# Substitutions in a minibinder against NusA

The starting design was a 63-residue minibinder modelled with two helices lying against NusA, a transcription termination/antitermination protein from Bacteroidota.

Target sequence: MRELRNENIDVISFTANPQLYIQRALSPAKISSIRLNEEDRKAEVFLHPDEVSLAIGKGGMNIRLASMLTGYSIDVYRDIEPGEEDIYLDEFSDEIDEWVIEALKDLGLGTAKAVLNAPQHVLDQADLEDSTLQHVLDVLRAEFED

Starting binder sequence: SKEEERLLEEYMDQQEFLRELLMRQLRNAKSKKERKRAIENYFKLSADVAALYMRKLRRARAQ

Co-folded model of the target and the binder:
């Protein structure tokens, strides 16, 4: 039972937290982020350019082993440059009323940065009260603040 | 030199891994968008690996 429990703890641990197992398998490479899709058994690992060779190592052996042990296919990507990140407005439905989101999308402003970069005369076409518009802008700006 | 040969072999192995990754992504891709993403990612990562190899090679030759 101790031997089985120890082996099952390892299996349960990586099954319950495959992100952590993948991160440790690629150590000492620093991973910017990992996105998991449990339905597809797919993991996307994002790496800073300076970490790419370290994470791959010799022929990607650690990545291949982590893939076999977790059951996830592991794809490697270059991370997103700071300032290139954008977010769909639909992701803010718990902070911004849905009708406001739809009004902005009808103007062609479907992302946070599209709204933040839009000229005032375009935003005026949404016919939003000033306080509503200010709330939207405050919410979206907060998402890109460090 | 032996250091230069080691660096080249590591570089070649890493590029082969990236090609194998690309081939798997293309085999599994369901759209032109996914294929384009895979190809663009391959060139970016391949350039990152090459840049580090060249930096290490310059340092090895400066010794």
């Amino acid at each position: 039972m101790r031997e089985l429990r120890n082996e099952n703890i390892d299996v349960i641990s990586f099954t319950a937290n495959p992100q952590l197992y993948i991160q440790r398998a690629l150590s000492p490479a620093k991973i910017s982020s990992i996105r998991l899709n449990e339905e597809d058994r797919k993991a996307e690992v994002f790496l800073h350019p300076d970490e790419v060779s370290l994470a791959i190592g010799k022929g990607g052996m650690n990545i291949r082993l982590a893939s076999m042990l977790t059951g996830y296919s592991i794809d490697v990507y270059r991370d997103i440059e700071p300032g290139e990140e954008d977010i769909y407005l639909d992701e803010f439905s718990d902070e911004i009323d849905e009708w406001v989101i739809e009004a902005l999308k009808d103007l062609g402003l479907g992302t946070a940065k599209a709204v933040l970069n839009a000229p005032q005369h375009v935003l005026d076409q949404a016919d939003l009260e000033d306080s509503t518009l200010q709330h939207v802008l405050d919410v979206l700006r907060a998402e890109f603040e460090d | 030199s032996k250091e230069e040969e080691r660096l080249l072999e590591e570089y070649m192995d890493q590029q082969e891994f990236l090609r194998e990754l690309l081939m798997r992504q293309l085999r599994n891709a369901k759209s032109k968008k996914e294929r384009k993403r895979a190809i663009e990612n391959y060139f970016k990562l391949s350039a990152d690996v090459a840049a580090l190899y060249m930096r290490k090679l310059r340092r090895a030759r400066a010794q």

The binder's first helix ran from the target's S53 and I56 across to its strand residues I74–Y77. The second helix met the target's P49, V52 and V76–R78. Salt bridges joined binder E20, R24, R37 and D48 to target R64, D75, E44 and R78, respectively.

All structures and binding effects described here were predicted by computation, and none was measured at the bench. Each step made substitutions in the binder, starting from the best design so far, called the reference.

## Step 1: D13A, L21P and R24K

The thing to know about D13A, L21P and R24K is that together they greatly weakened the predicted interaction. In the first helix, D13 had grazed target G59, L21 had rested on target D75 and V76, and R24 had bonded to target D75 and the I74 backbone. The variant could not be placed reliably. Proline disrupts helices, making it a plausible but untested cause.

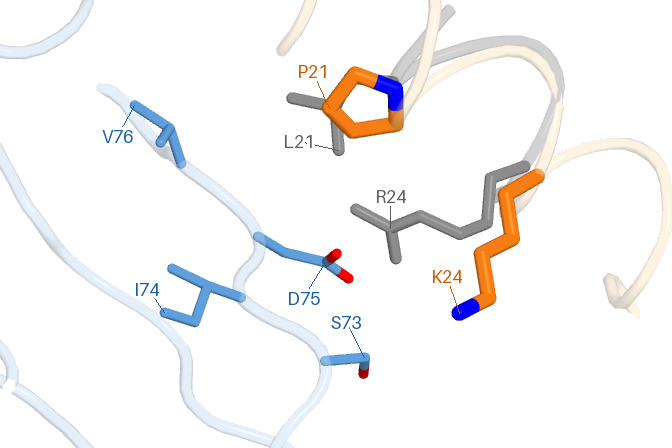
R24K and L21P overlaid on the earlier pose near target S73–V76, with old side chains gray, new ones orange and target residues blue. Throughout, dashed lines are the polar contacts of just the one model drawn; some don't hold up in repeat predictions, and the text doesn't count them.

## Step 2: L52F

Binding-wise, the L52F variant was predicted to be impaired. The larger ring turned a marginal contact between the second helix and target S53 into real packing, but binder F17 lost touch with target G59. The local gain may have come at the cost of fit elsewhere.

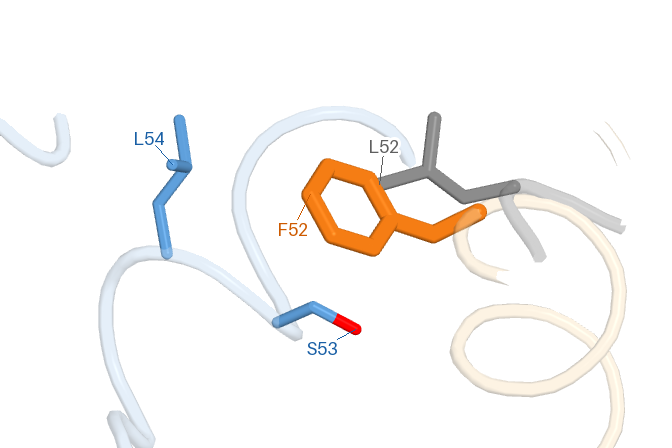
L52F beside target S53 and L54.

## Step 3: L18M

L18M left the design a much weaker binder in the prediction. L18, in the first helix, had leaned on target I56, and with methionine no dependable binding mode emerged. Both side chains are hydrophobic, so leucine's branched shape may have mattered.

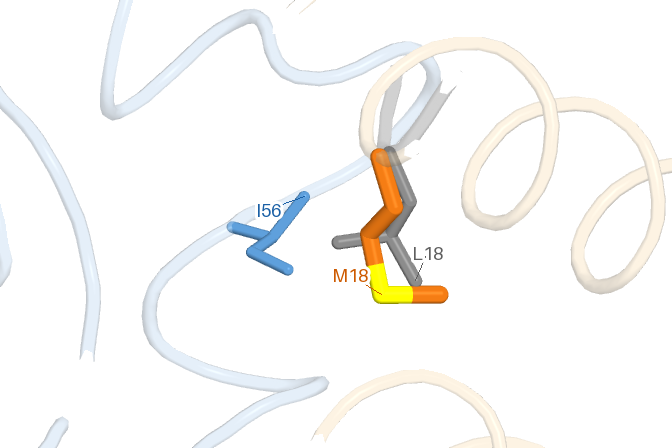
L18M beside target I56.

## Step 4: F17L, E20Q and L45M

The binder was altered by F17L, E20Q and L45M, and its modelled grip loosened sharply. F17 had covered target I56, G59, G60 and I63, E20 had paired with target R64, and L45 had sat against target V52 and V76–R78. The variant's placement was uncertain. An aromatic ring, a charge and a branched side chain were lost at once, so their effects could not be separated.

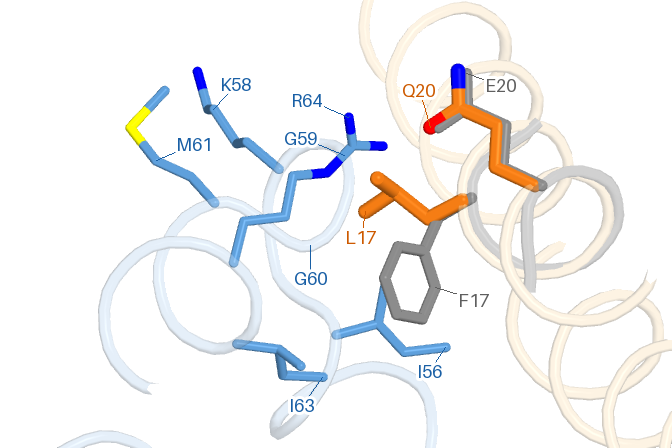
F17L and E20Q overlaid on the earlier pose near target I56, G59, G60, I63 and R64.

## Step 5: L18V

Compared with the reference, the predicted binding outcome for L18V was a loss. The shorter valine only brushed target I56, and binder L45 lost its contact with target Y77. Together with L18M, this suggested that the position needed both leucine's reach and its shape.

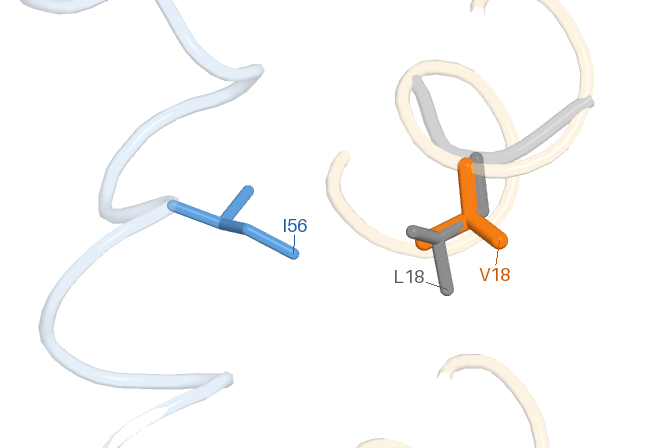
L18V near target I56, with the old binder overlaid on the new pose.

## Step 6: L21M

The L21M variant, set against the reference, was a stronger predicted binder and became the new reference. Methionine lay against target D75 and V76, as leucine had. Binder R24 lost its hydrogen bond to the target I74 backbone, and binder D48 its packing against target R78. These contacts did not explain the gain, though a flexible side chain may have settled better against the strand.

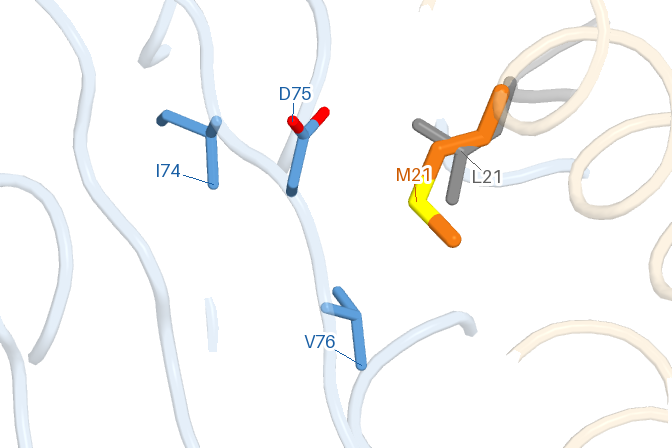
L21M beside target I74, D75 and V76.

## Step 7: A29S

The thing to know about A29S is that it severely weakened the computed interaction. A29 sat in the loop between the binder's helices and had no lasting target contact, yet the serine variant found no convincing position on NusA. The interface offered no explanation, but a polar side chain may have disturbed the turn.

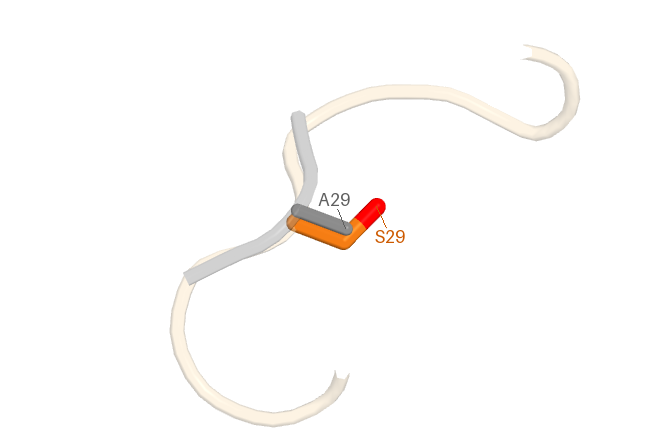
A29S overlaid on the earlier pose, with no target residue close enough to draw.

## Step 8: F17Y, L18K and Q25N

Binding-wise, the variant with F17Y, L18K and Q25N was heavily impaired in the model. In the first helix, F17 and L18 had shared target I56, while Q25 had hydrogen-bonded to target D75 and Y77. No trustworthy complex resulted. A hydroxyl and a charge beside a hydrophobic patch could have been costly, as could the shorter amide.

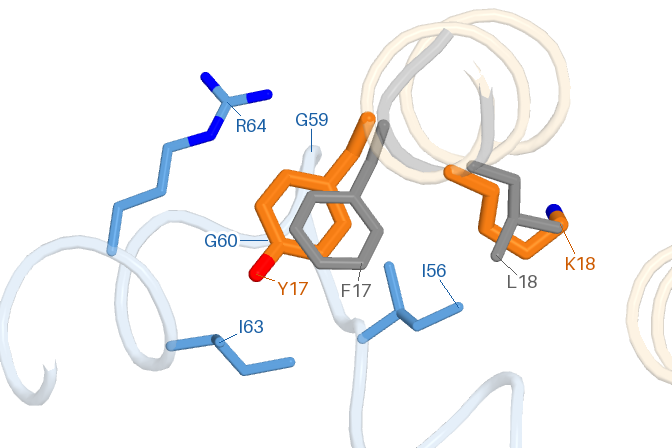
F17Y and L18K overlaid on the earlier pose near target I56, G59, G60, I63 and R64.

## Step 9: E20W

E20W left the design a far weaker predicted binder. Tryptophan lay against target R64 but could not replace glutamate's salt bridge to it. Binder R24 regained its hydrogen bond to the target I74 backbone, without rescuing the result. Opposite charge therefore seemed to suit this first-helix position better than bulk.

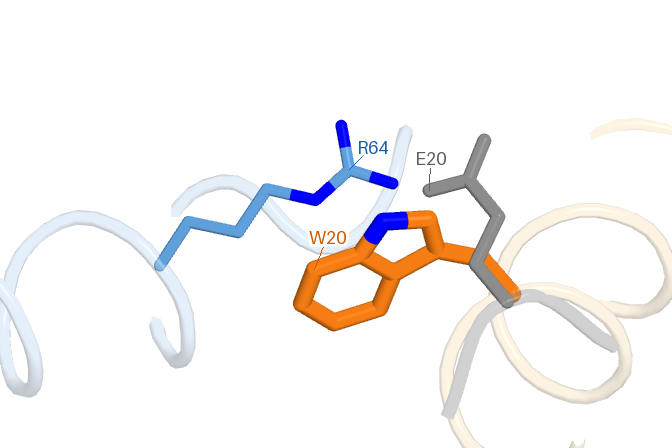
E20W beside target R64.

## Step 10: F17M, R24L and R37F

The binder was altered by F17M, R24L and R37F, and its predicted grip became much looser. The substitutions removed the ring over target I56 and the arginines that had paired with target D75 and E44, and the binding mode became unresolved. R37F also removed a like charge near target R35, but any benefit was apparently outweighed.

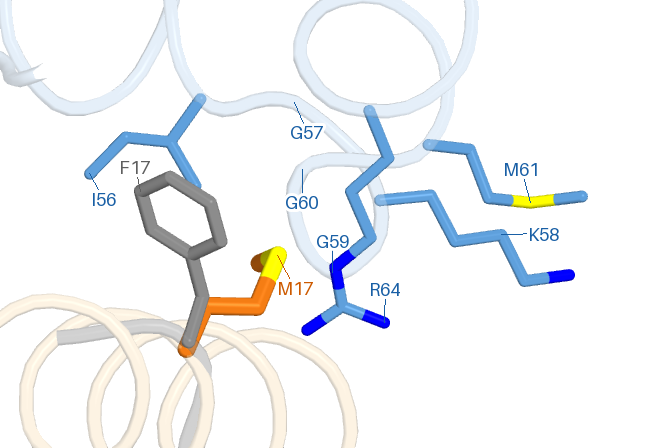
F17M overlaid on the earlier pose near target I56–M61 and R64.

## Step 11: K44L

Compared with the reference, the predicted binding outcome for K44L was a wash, and it was not kept. Leucine preserved the second helix's contact with target R78 and added target P82, while binder R55 gained a salt bridge to target E91. However, binder F17 lost target G59, binder N41 lost its bond to the target R78 backbone, and binder L45 left that arginine. Gains and losses may have cancelled.

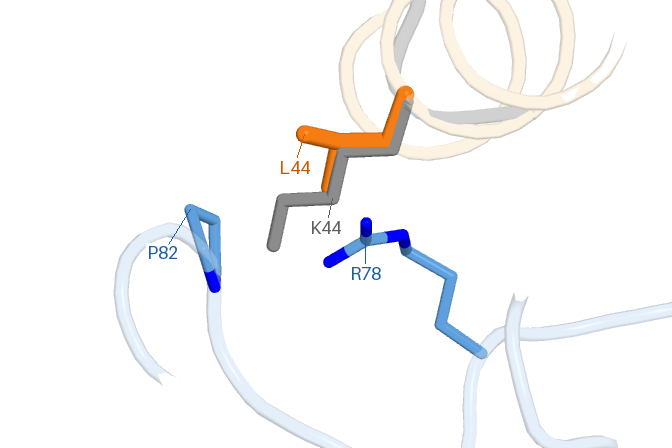
K44L near target R78 and P82, with the old binder overlaid on the new pose.

## Step 12: D13Q, E20D and N41A

The variant with D13Q, E20D and N41A, set against the reference, was a much weaker predicted binder. D13 had only skimmed target K58 and G59, but E20 had paired with target R64, and N41 had hydrogen-bonded to the backbone of target V76 and R78. No reliable placement was found. Aspartate has less reach than glutamate and alanine has no side-chain hydrogen bonds, so either could have contributed.

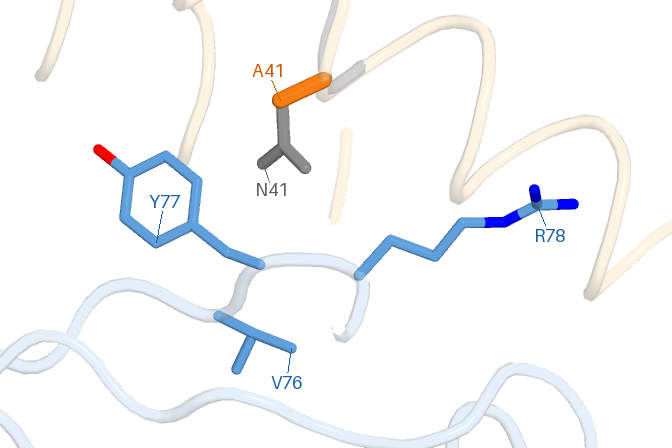
N41A overlaid on the earlier pose near target V76, Y77 and R78.

## Step 13: K44L, A50V and L52F

The thing to know about K44L, A50V and L52F is that together they strengthened the predicted interaction, and all three entered the reference. Along the second helix, L44 touched target R78 and P82, and F52 pressed against target S53. Position 50 had no persistent target contact before or after. K44L alone had been neutral, and L52F had been harmful before L21M was present. The gain could thus have come from V50 or from the combination, and the contacts did not settle which.

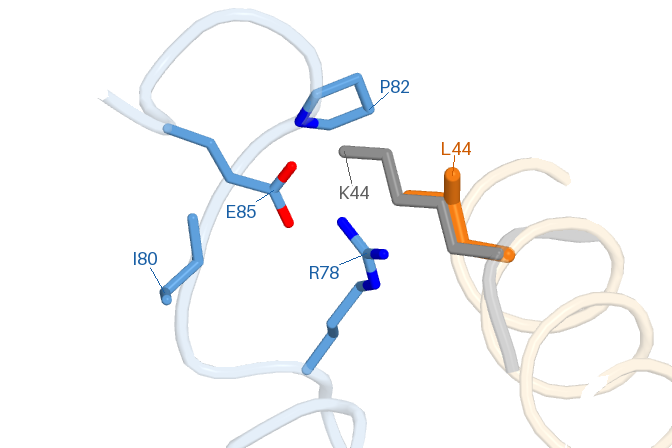
K44L near target R78, I80, P82 and E85.

## Step 14: R37M, L44T and L45F

Binding-wise, the variant with R37M, L44T and L45F was predicted to be severely impaired. In the second helix, R37 had paired with target E44, L44 had met target R78 and P82, and L45 had nestled among target V52, V76 and R78. The variant could not be positioned with confidence. The lost charge, threonine's poor fit to helices and crowding by phenylalanine were all possible causes.

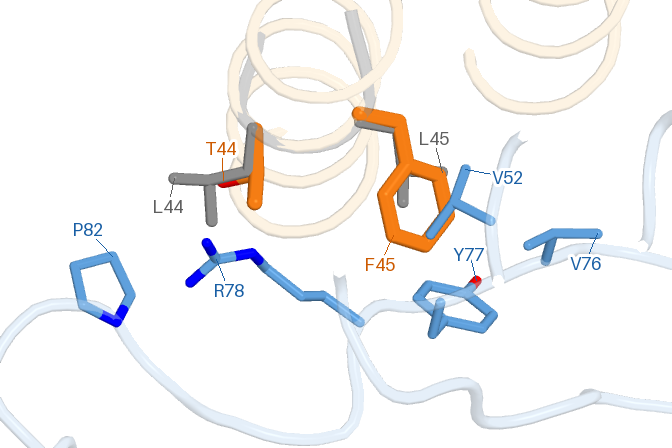
L45F and L44T overlaid on the earlier pose near target V52, V76–R78 and P82.

## Step 15: N41W

N41W left the design a much weaker binder in the model. Tryptophan spread over target Y77, R78 and I80–P82 but gave up asparagine's hydrogen bonds to the backbone of target V76 and R78. Binder M21 also lost target V76, binder Q25 stopped packing against target D75, and binder R37 lost its salt bridge to target E44. The bulky ring probably disturbed the fit along the strand.

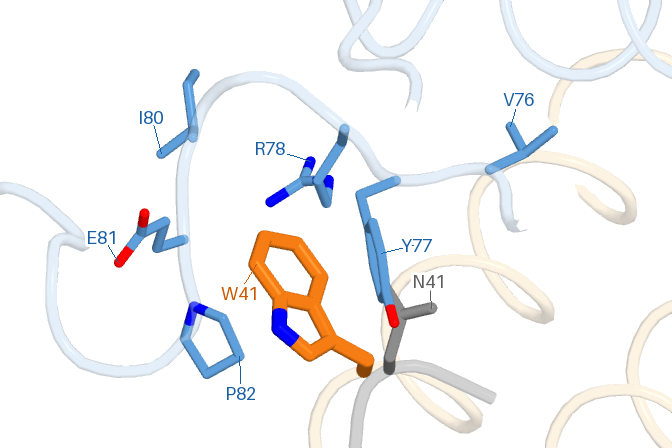
N41W beside target V76–R78 and I80–P82.

## Step 16: M12R

The binder was altered by M12R, and its predicted grip tightened, making this the new reference. Neither side chain at this first-helix position held a lasting target contact, so the interface did not explain the gain. Arginine may have stabilized the helix through nearby binder glutamates.

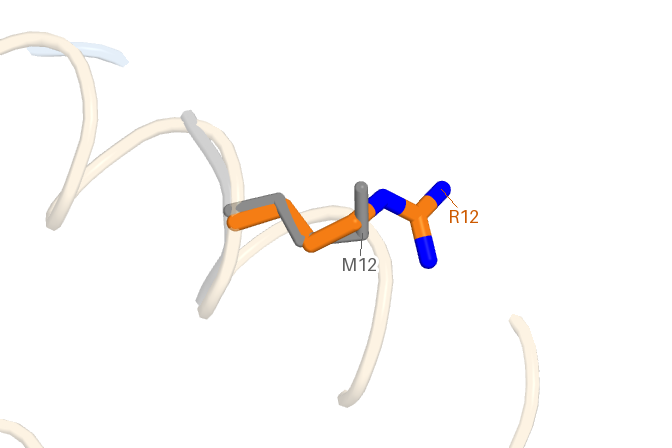
M12R, with no target residue close enough to draw.

## Step 17: F17Q, L44Q and Y53N

Compared with the reference, the predicted binding outcome for F17Q, L44Q and Y53N was a large loss. Q17 kept target I56 but lost target G60 and I63. Q44 met target P82 as well as R78, while position 53 still only grazed target S53. Binder Q14 and N41 lost bonds to the backbone of target G57 and R78, respectively. Binder E10 and D13 gained packing against target K58 and G59, but binder R6 approached the like-charged K58. Losing the F17 ring was a plausible cause, though it was not isolated.

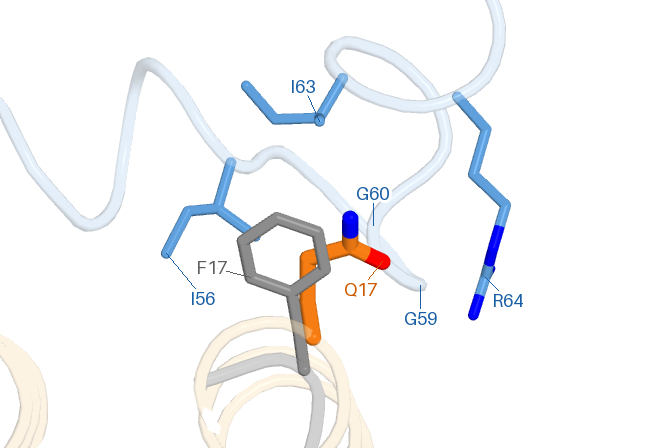
F17Q near target I56, G59, G60, I63 and R64.

## The final design

The best design was the reference from step 16, carrying M12R, L21M, K44L, A50V and L52F. It was predicted to bind far better than the start, with a confidently modelled interface.

Final binder sequence: SKEEERLLEEYRDQQEFLREMLMRQLRNAKSKKERKRAIENYFLLSADVVAFYMRKLRRARAQ

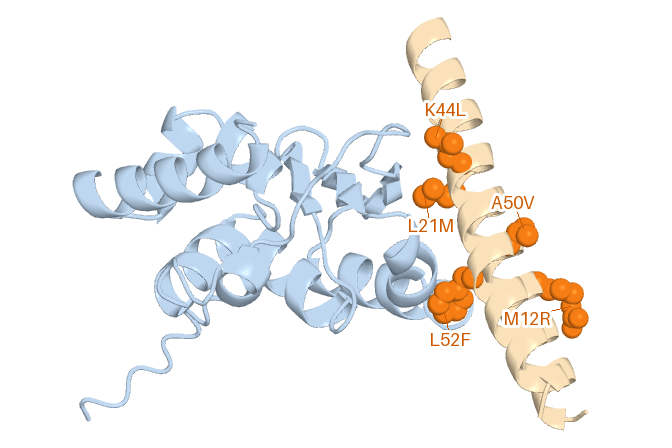
The final complex, with the target pale blue, the binder pale orange and side chains that differ from the start as orange spheres.

## What this target wants from a binder

The predictions favored a hydrophobic pair over target I56, with leucine at binder position 18 and phenylalanine at 17, although F17 was only ever changed alongside other residues. Methionine was preferred at 21, against target D75 and V76. L45 covered target V52 and V76 in the best design. L44 against target R78 and F52 against target S53 and L54 were favored only in combination with V50.

Among the binder's polar residues, single substitutions supported glutamate at 20 for target R64 and asparagine at 41 for the backbone of target V76 and R78. The best design also kept Q14 bonded to target S53 and G57, Q25 bonded to target D75 and Y77, and salt bridges from R24, R37 and D48 to target D75, E44 and R78. None of these five was tested alone.

The predictions argued against trading the polar pairings at 20 and 41 for tryptophan, and against reshaping L18 even conservatively. Binder positions away from the interface also counted, with arginine favored at 12 and serine disfavored at 29.